# Side-chain preferences of a nanobody against phage tail protein E

A phenylalanine in the C-terminal loop of phage tail protein E from Arsenophonus was the landmark of the site, its ring surrounded by nonpolar side chains of the starting nanobody. All structures and binding outcomes described here were computed rather than measured.

Target sequence: MKKTSNILTINLEEPISRGETPISQVTLRKPQVGDLRGVQLSPLMQMDIDAMIKVLPRIMTSSLNEQEMRQMSPGDFFNLANELGLFLLPKSVTADFPTP

Starting nanobody: EVQLQASGGGFVQPGGSLRLSCAASGAIFGVVIMGWFRQAPGKEREFVSAIRASNSDIHYYADSVKGRFTISRDNSKNTVYLQMNSLRAEDTATYYCAWLALLSGGNVKRYWGQGTQVTVSS

The two are predicted to dock like this:
Amino acid sequence: MKKTSNILTINLEEPISRGETPISQVTLRKPQVGDLRGVQLSPLMQMDIDAMIKVLPRIMTSSLNEQEMRQMSPGDFFNLANELGLFLLPKSVTADFPTP
Amino acid sequence: EVQLQASGGGFVQPGGSLRLSCAASGAIFGVVIMGWFRQAPGKEREFVSAIRASNSDIHYYADSVKGRFTISRDNSKNTVYLQMNSLRAEDTATYYCAWLALLSGGNVKRYWGQGTQVTVSS
């Protein structure tokens, strides 16, 4: 059995301001259905920004608020959104690759 | 259409080293995982190693290659490398690179390179 961590650390190329201590990395865990409550699945799978801003903080160890999420660089946001999208895919779709 | 090109294979004695390269002909949007697979004659293709696009420190190895193979990436050149050290006869195979891109709507696209032969023999 391949040992796979359900926790990912993502380095932000452009740190987010939080007072005097910038945030330069986030940690994502694998979501459960409860983390998706109040968000429609189709927009989430389409990488809808508003849907992603709602779900991503729910699966962070040290959550970002919505204002902090909106300050994130598009490139860093895209990296986080892609990681969430990969978590949501069935194993049959990613079959040959390790997935979280 | 972007194509992947794997190279760097060859003939090597046990204990030797080779470095494989996988270059994309252009940028591929939505790439999430890049990796290497291998297939020996008469066997099914098997996973070797992968690296995450979001963080190059996140990488994976098959148990059979851990400690001997190292995957790395050059983001500015759209190239992924596989450094293979301490090669053994059982590493003999055709090595394929593959990239996985996430498409909208929950679909994926797999890009496959042509194989490069690695032969480890005395």

Residues are numbered sequentially along each chain, not by an antibody scheme. The phenylalanine, target F97, lay against binder I33, F37, A98 and L100. CDR1 and CDR2 met the target helix carrying N82, E83 and L86, while CDR3 reached target M45, L89 and V93. Each round edited the current lead, initially this design.

## 1. L102I

After L102I in CDR3, the binder was predicted to bind more loosely. Leucine had rested on target G85 and L89, and isoleucine added M47 and L86. However, binder I33 left target L86, and binder G105 lost its backbone hydrogen bond with target M45. Branching nearer the backbone may have displaced the loop.

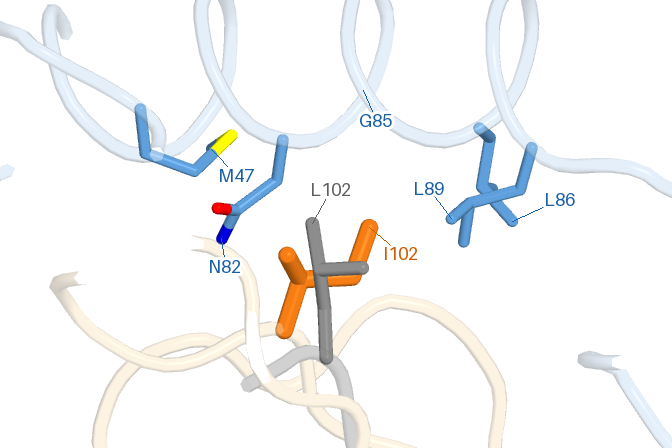
L102I beside target M47, G85, L86 and L89, with the old side chain gray, the new one orange and target residues blue. Only one of the repeated predictions is pictured each time, with dashes for its possible hydrogen bonds; the description keeps to bonds found in a majority of the models.

## 2. A98V and V108R

With A98V and V108R in CDR3, the binder was expected to bind far less strongly. The original residues had contacted target F97 and V93, respectively, but the variant could not be placed reliably. Crowding at F97 and a charge beside V93 were both plausible causes.

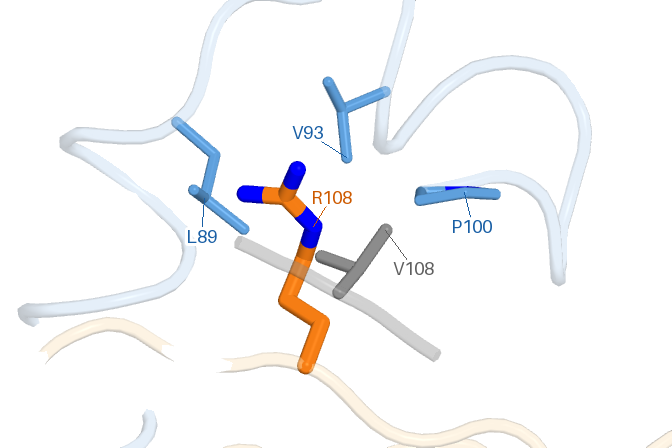
V108R with target L89, V93 and P100.

## 3. G105V and V108G

In the G105V and V108G variant, predicted recognition of the target was poorer. Binder V105 kept the backbone bond and gained nonpolar contact with target L44, M45 and L88. Binder G108 only grazed target L89 and V93, and binder R110 lost its hydrogen bond to the V93 backbone. These losses may have outweighed the gain.

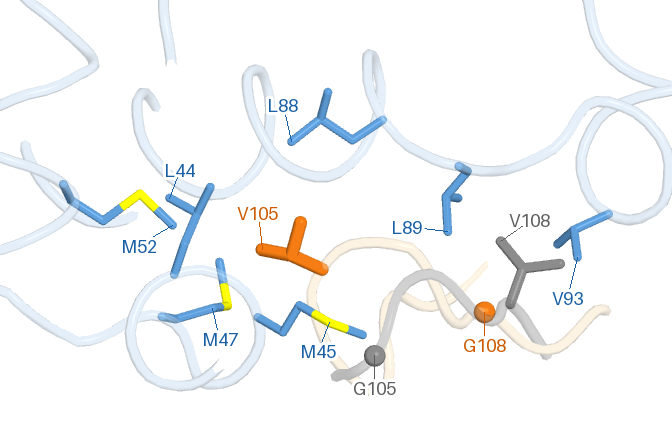
G105V and V108G with target L44, M45, L88, L89 and V93, the old binder laid onto the new pose.

## 4. L102G

After L102G, predicted binding was far looser. Glycine removed the side chain that had covered target G85 and L89, and no dependable pose emerged, suggesting that the leucine helped anchor CDR3.

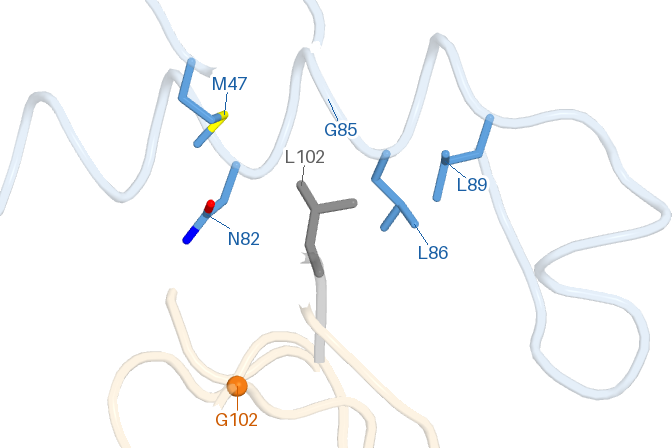
L102G with target G85, L86 and L89, the variant laid onto the earlier pose.

## 5. L102V and G106N

Edited by L102V and G106N, the binder was expected to bind less strongly. Its placement became uncertain. Valine may have lacked leucine's reach toward target G85 and L89, or asparagine may have strained the loop where binder G106 had brushed target M45 and L89.

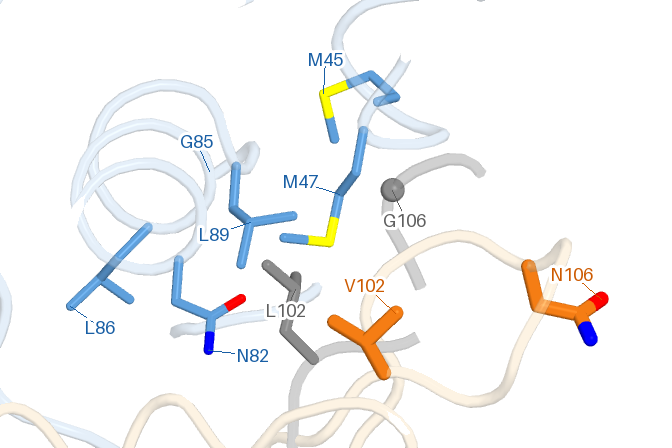
L102V and G106N with target M45, G85 and L89.

## 6. G30N

In the G30N variant, modelled recognition was better, and it became the current lead. This CDR1 glycine had made no steady contact, and asparagine only brushed target N82. Elsewhere, binder N55 exchanged a hydrogen bond to the target T9 backbone for bonds to the N11 backbone, and binder L102 gained target M47. The benefit therefore seemed indirect.

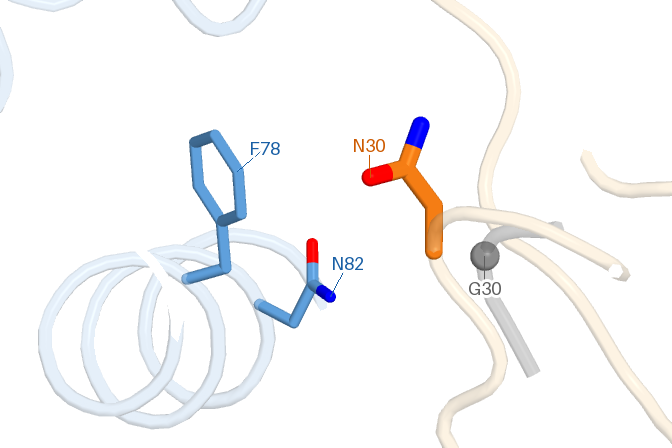
G30N with target F78 and N82.

## 7. R52P

After R52P in CDR2, the binder was predicted to bind far more loosely. Arginine had formed a salt bridge with target E83 and touched P100, whereas the variant had no reliable placement. Proline removed the charge and may also have distorted the backbone.

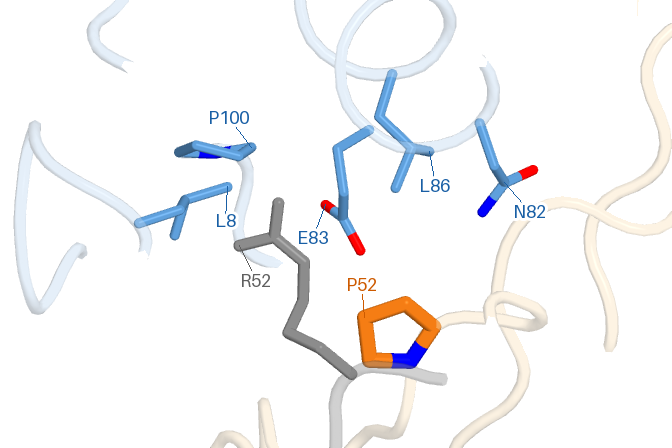
R52P with target E83, L86 and P100.

## 8. N30S

With N30S, the binder was expected to bind less strongly. Serine skimmed target N82 much as asparagine had, but binder N55 lost its bonds to target N11, and binder L102 left target M47. This reversal supported an indirect role for asparagine.

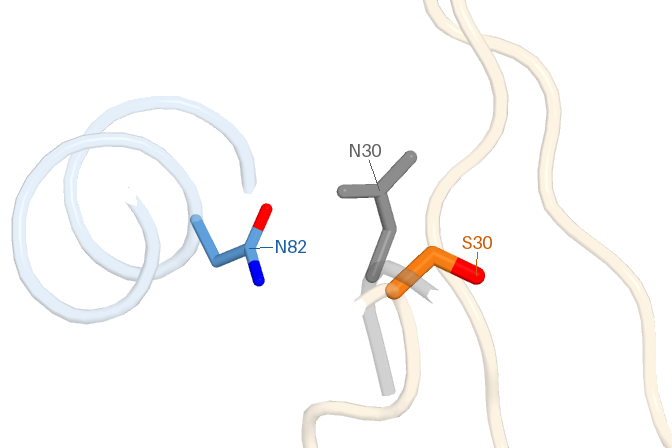
N30S with target N82.

## 9. S104T

In the S104T variant, predicted recognition was about the same, and the replacement was not kept. Threonine preserved this CDR3 position's contact with target Q46 and added a hydrogen bond to it, perhaps offset by binder L102 losing target M47.

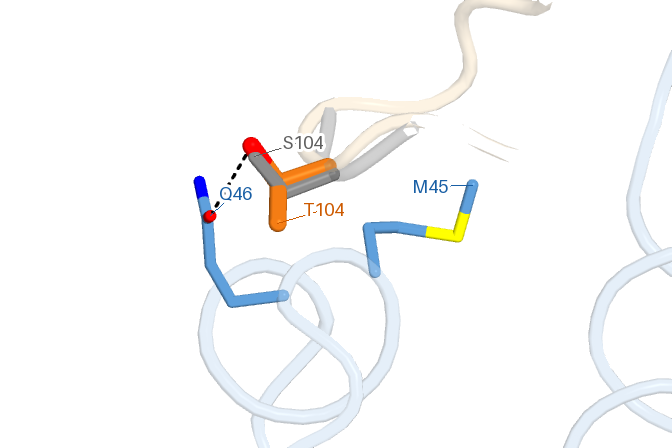
S104T with target M45 and Q46.

## 10. V32T

After V32T in CDR1, computed binding was looser. Both residues lay against target N82 and L86, but binder N55 lost a hydrogen bond to the target N11 backbone. Keeping valine's branched shape while swapping a methyl for a hydroxyl may have suited this spot poorly.

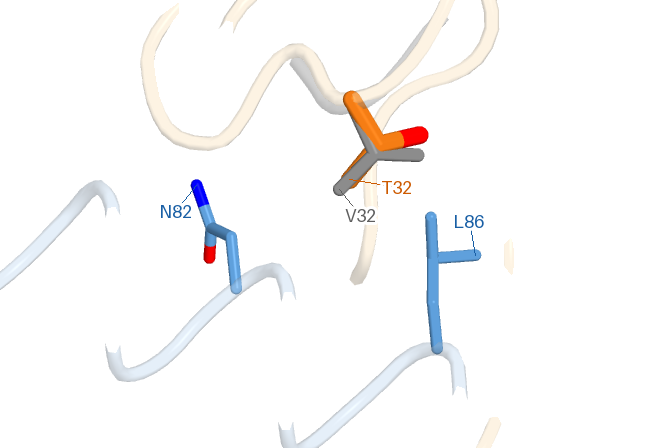
V32T with target N82 and L86.

## 11. L102T and R110N

Carrying L102T and R110N, the binder was expected to bind far less strongly. In the current lead, L102 touched target M47, N82, G85 and L89, while binder R110 bonded to the target V93 backbone and formed a salt bridge with D96. The variant gave no trustworthy pose, and the loss of nonpolar bulk could not be separated from the loss of charge.

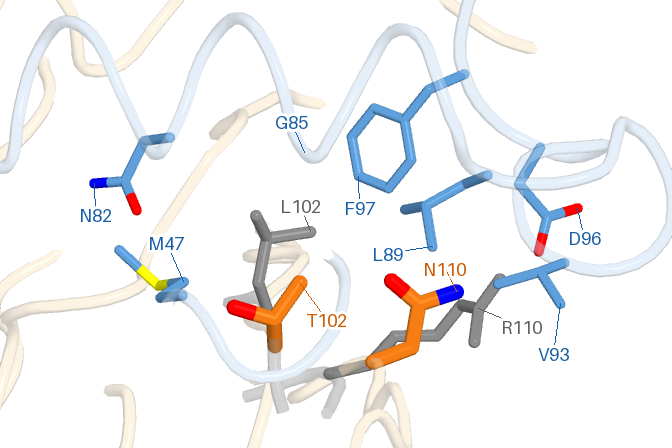
L102T and R110N with target M47, G85, L89, V93 and D96.

## 12. A50T and G105L

In the A50T and G105L variant, predicted recognition was better, and both replacements entered the current lead. In CDR2, alanine had touched target P98, whereas threonine hydrogen-bonded to its backbone and met F97. Binder L105 kept glycine's backbone bond to target M45 and spread over the largely nonpolar M45, M47, G85, L88 and L89.

Binder R52 also gained a bond to target T99, and binder I58 reached target P100. Binder I33 left target L86, and binder N55 returned from target N11 to T9. Either replacement, or both, could have supplied the benefit.

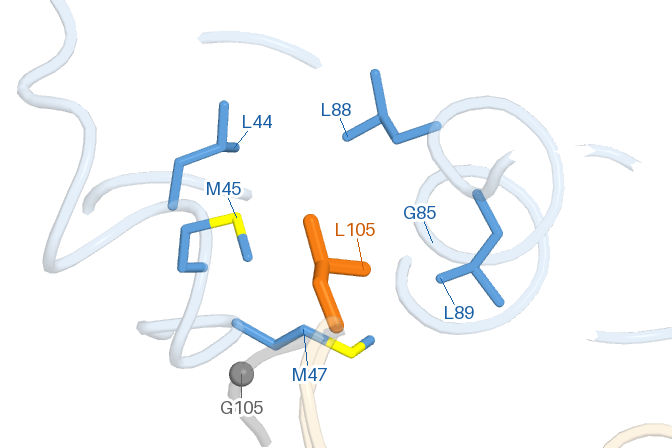
G105L with target M45, M47, G85, L88 and L89.

## 13. R52I

After R52I, the binder was predicted to bind far more loosely. Isoleucine touched target T99 but lost the hydrogen bond to it and the salt bridge with E83. New contacts from binder I33 and Y60 did not compensate. Together with R52P, this pointed to a need for arginine's charge and reach.

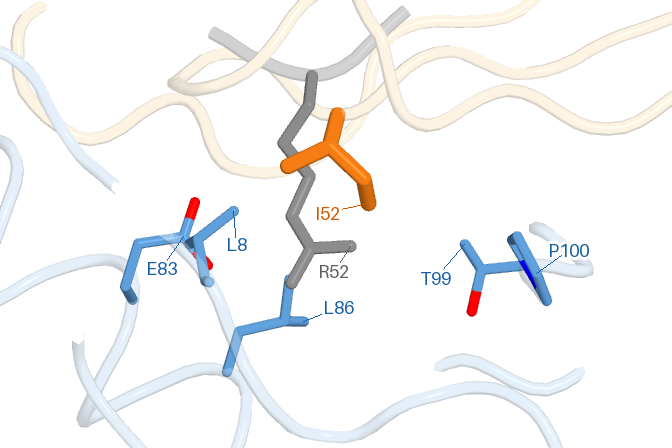
R52I with target E83, L86, T99 and P100.

## 14. G106M

With G106M, the binder was expected to bind about as strongly, and glycine was retained. Methionine turned a glancing contact with target M45 into a fuller one, which apparently added little.

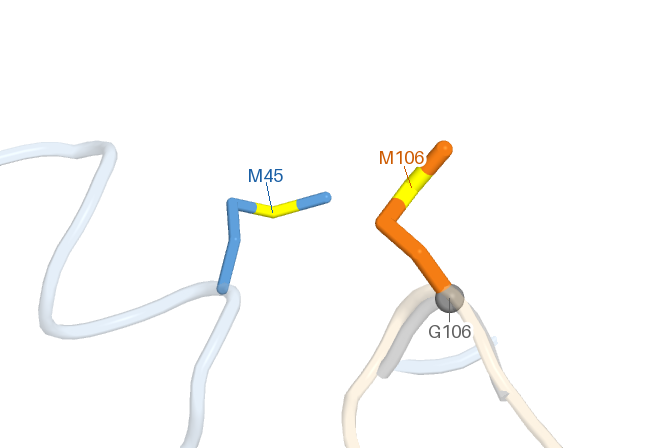
G106M with target M45.

## 15. V32S

In the V32S variant, modelled recognition was better, making it the current lead. Serine kept target L86 but released N82. Binder I33 and R52 settled against L86, with I33 leaving target T99, and binder N55 traded its bond to target T9 for a backbone bond with N11. Since the similarly polar threonine had fared worse, albeit in an earlier lead, smaller size seemed the likelier explanation.

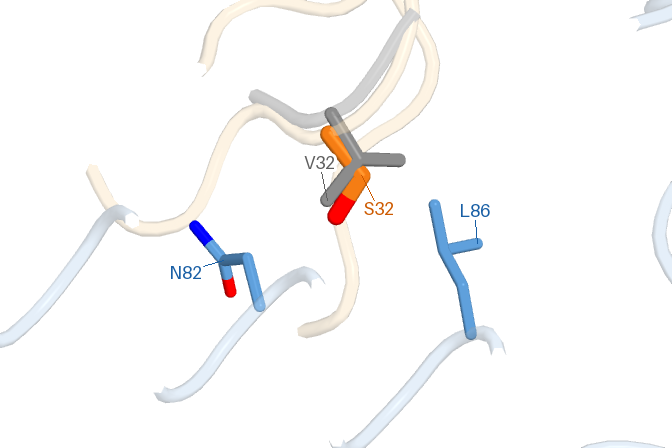
V32S with target N82 and L86.

## 16. R110K

After R110K in CDR3, predicted binding was far looser. Lysine preserved the bond to the target V93 backbone, the salt bridge with D96 and the contact with F97, so local contacts did not explain the drop. Binder T50, however, lost its F97 contact and its bond to target P98, and binder R52 lost its bond to target T99. Arginine's broad, flat end may have helped position the target's terminal loop.

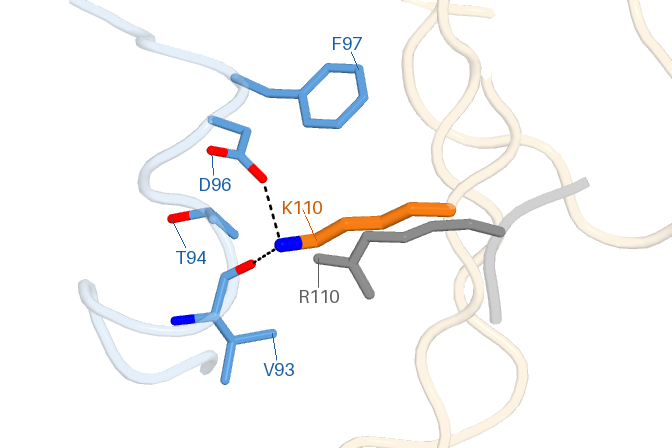
R110K with target V93, T94, D96 and F97.

## 17. L105D

Edited by L105D, the binder was expected to bind far less strongly. Aspartate merely grazed target Q46, giving up leucine's nonpolar contacts and its backbone bond with M45. Binder L102 gained target N82 but lost L86 and L89, and binder S104 left target Q46. The cost of burying a charge probably pushed CDR3 away.

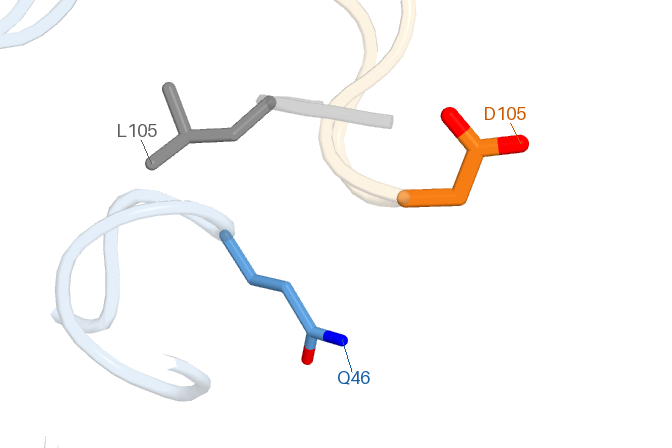
L105D with target Q46, the old binder laid onto the new pose.

## The final design and the target's preferences

The best design came from round 15 and carried G30N, V32S, A50T and G105L. It was predicted to bind far better than the start, with a confidently modelled interface.

Final nanobody: EVQLQASGGGFVQPGGSLRLSCAASGAIFNVSIMGWFRQAPGKEREFVSTIRASNSDIHYYADSVKGRFTISRDNSKNTVYLQMNSLRAEDTATYYCAWLALLSLGNVKRYWGQGTQVTVSS

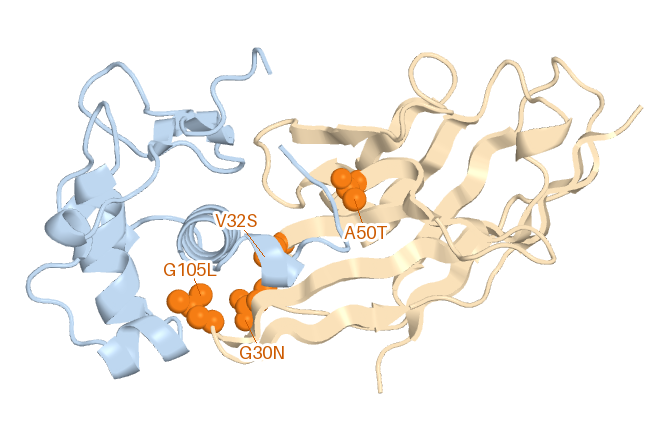
The final complex, with the target pale blue, the binder pale orange and side chains that differ from the start as orange spheres.

The predictions favored leucines at binder positions 102 and 105, covering the nonpolar surface around target M47, G85 and L89, and arginines at 52 and 110, pairing with target E83 and D96. In CDR1 they favored asparagine at 30 and a small serine at 32, apparently through effects on other contacts. Threonine at 50 offered a hydrogen bond to target P98, but was favored only in company with binder L105. Binder A98 and V108 were best left alone, although each was changed only in a paired replacement.

The predictions argued against shortening or reshaping binder L102, placing a negative charge at 105, using threonine at 32, or replacing either arginine, even with lysine at 110. Added contacts at binder positions 104 and 106 brought no clear predicted gain.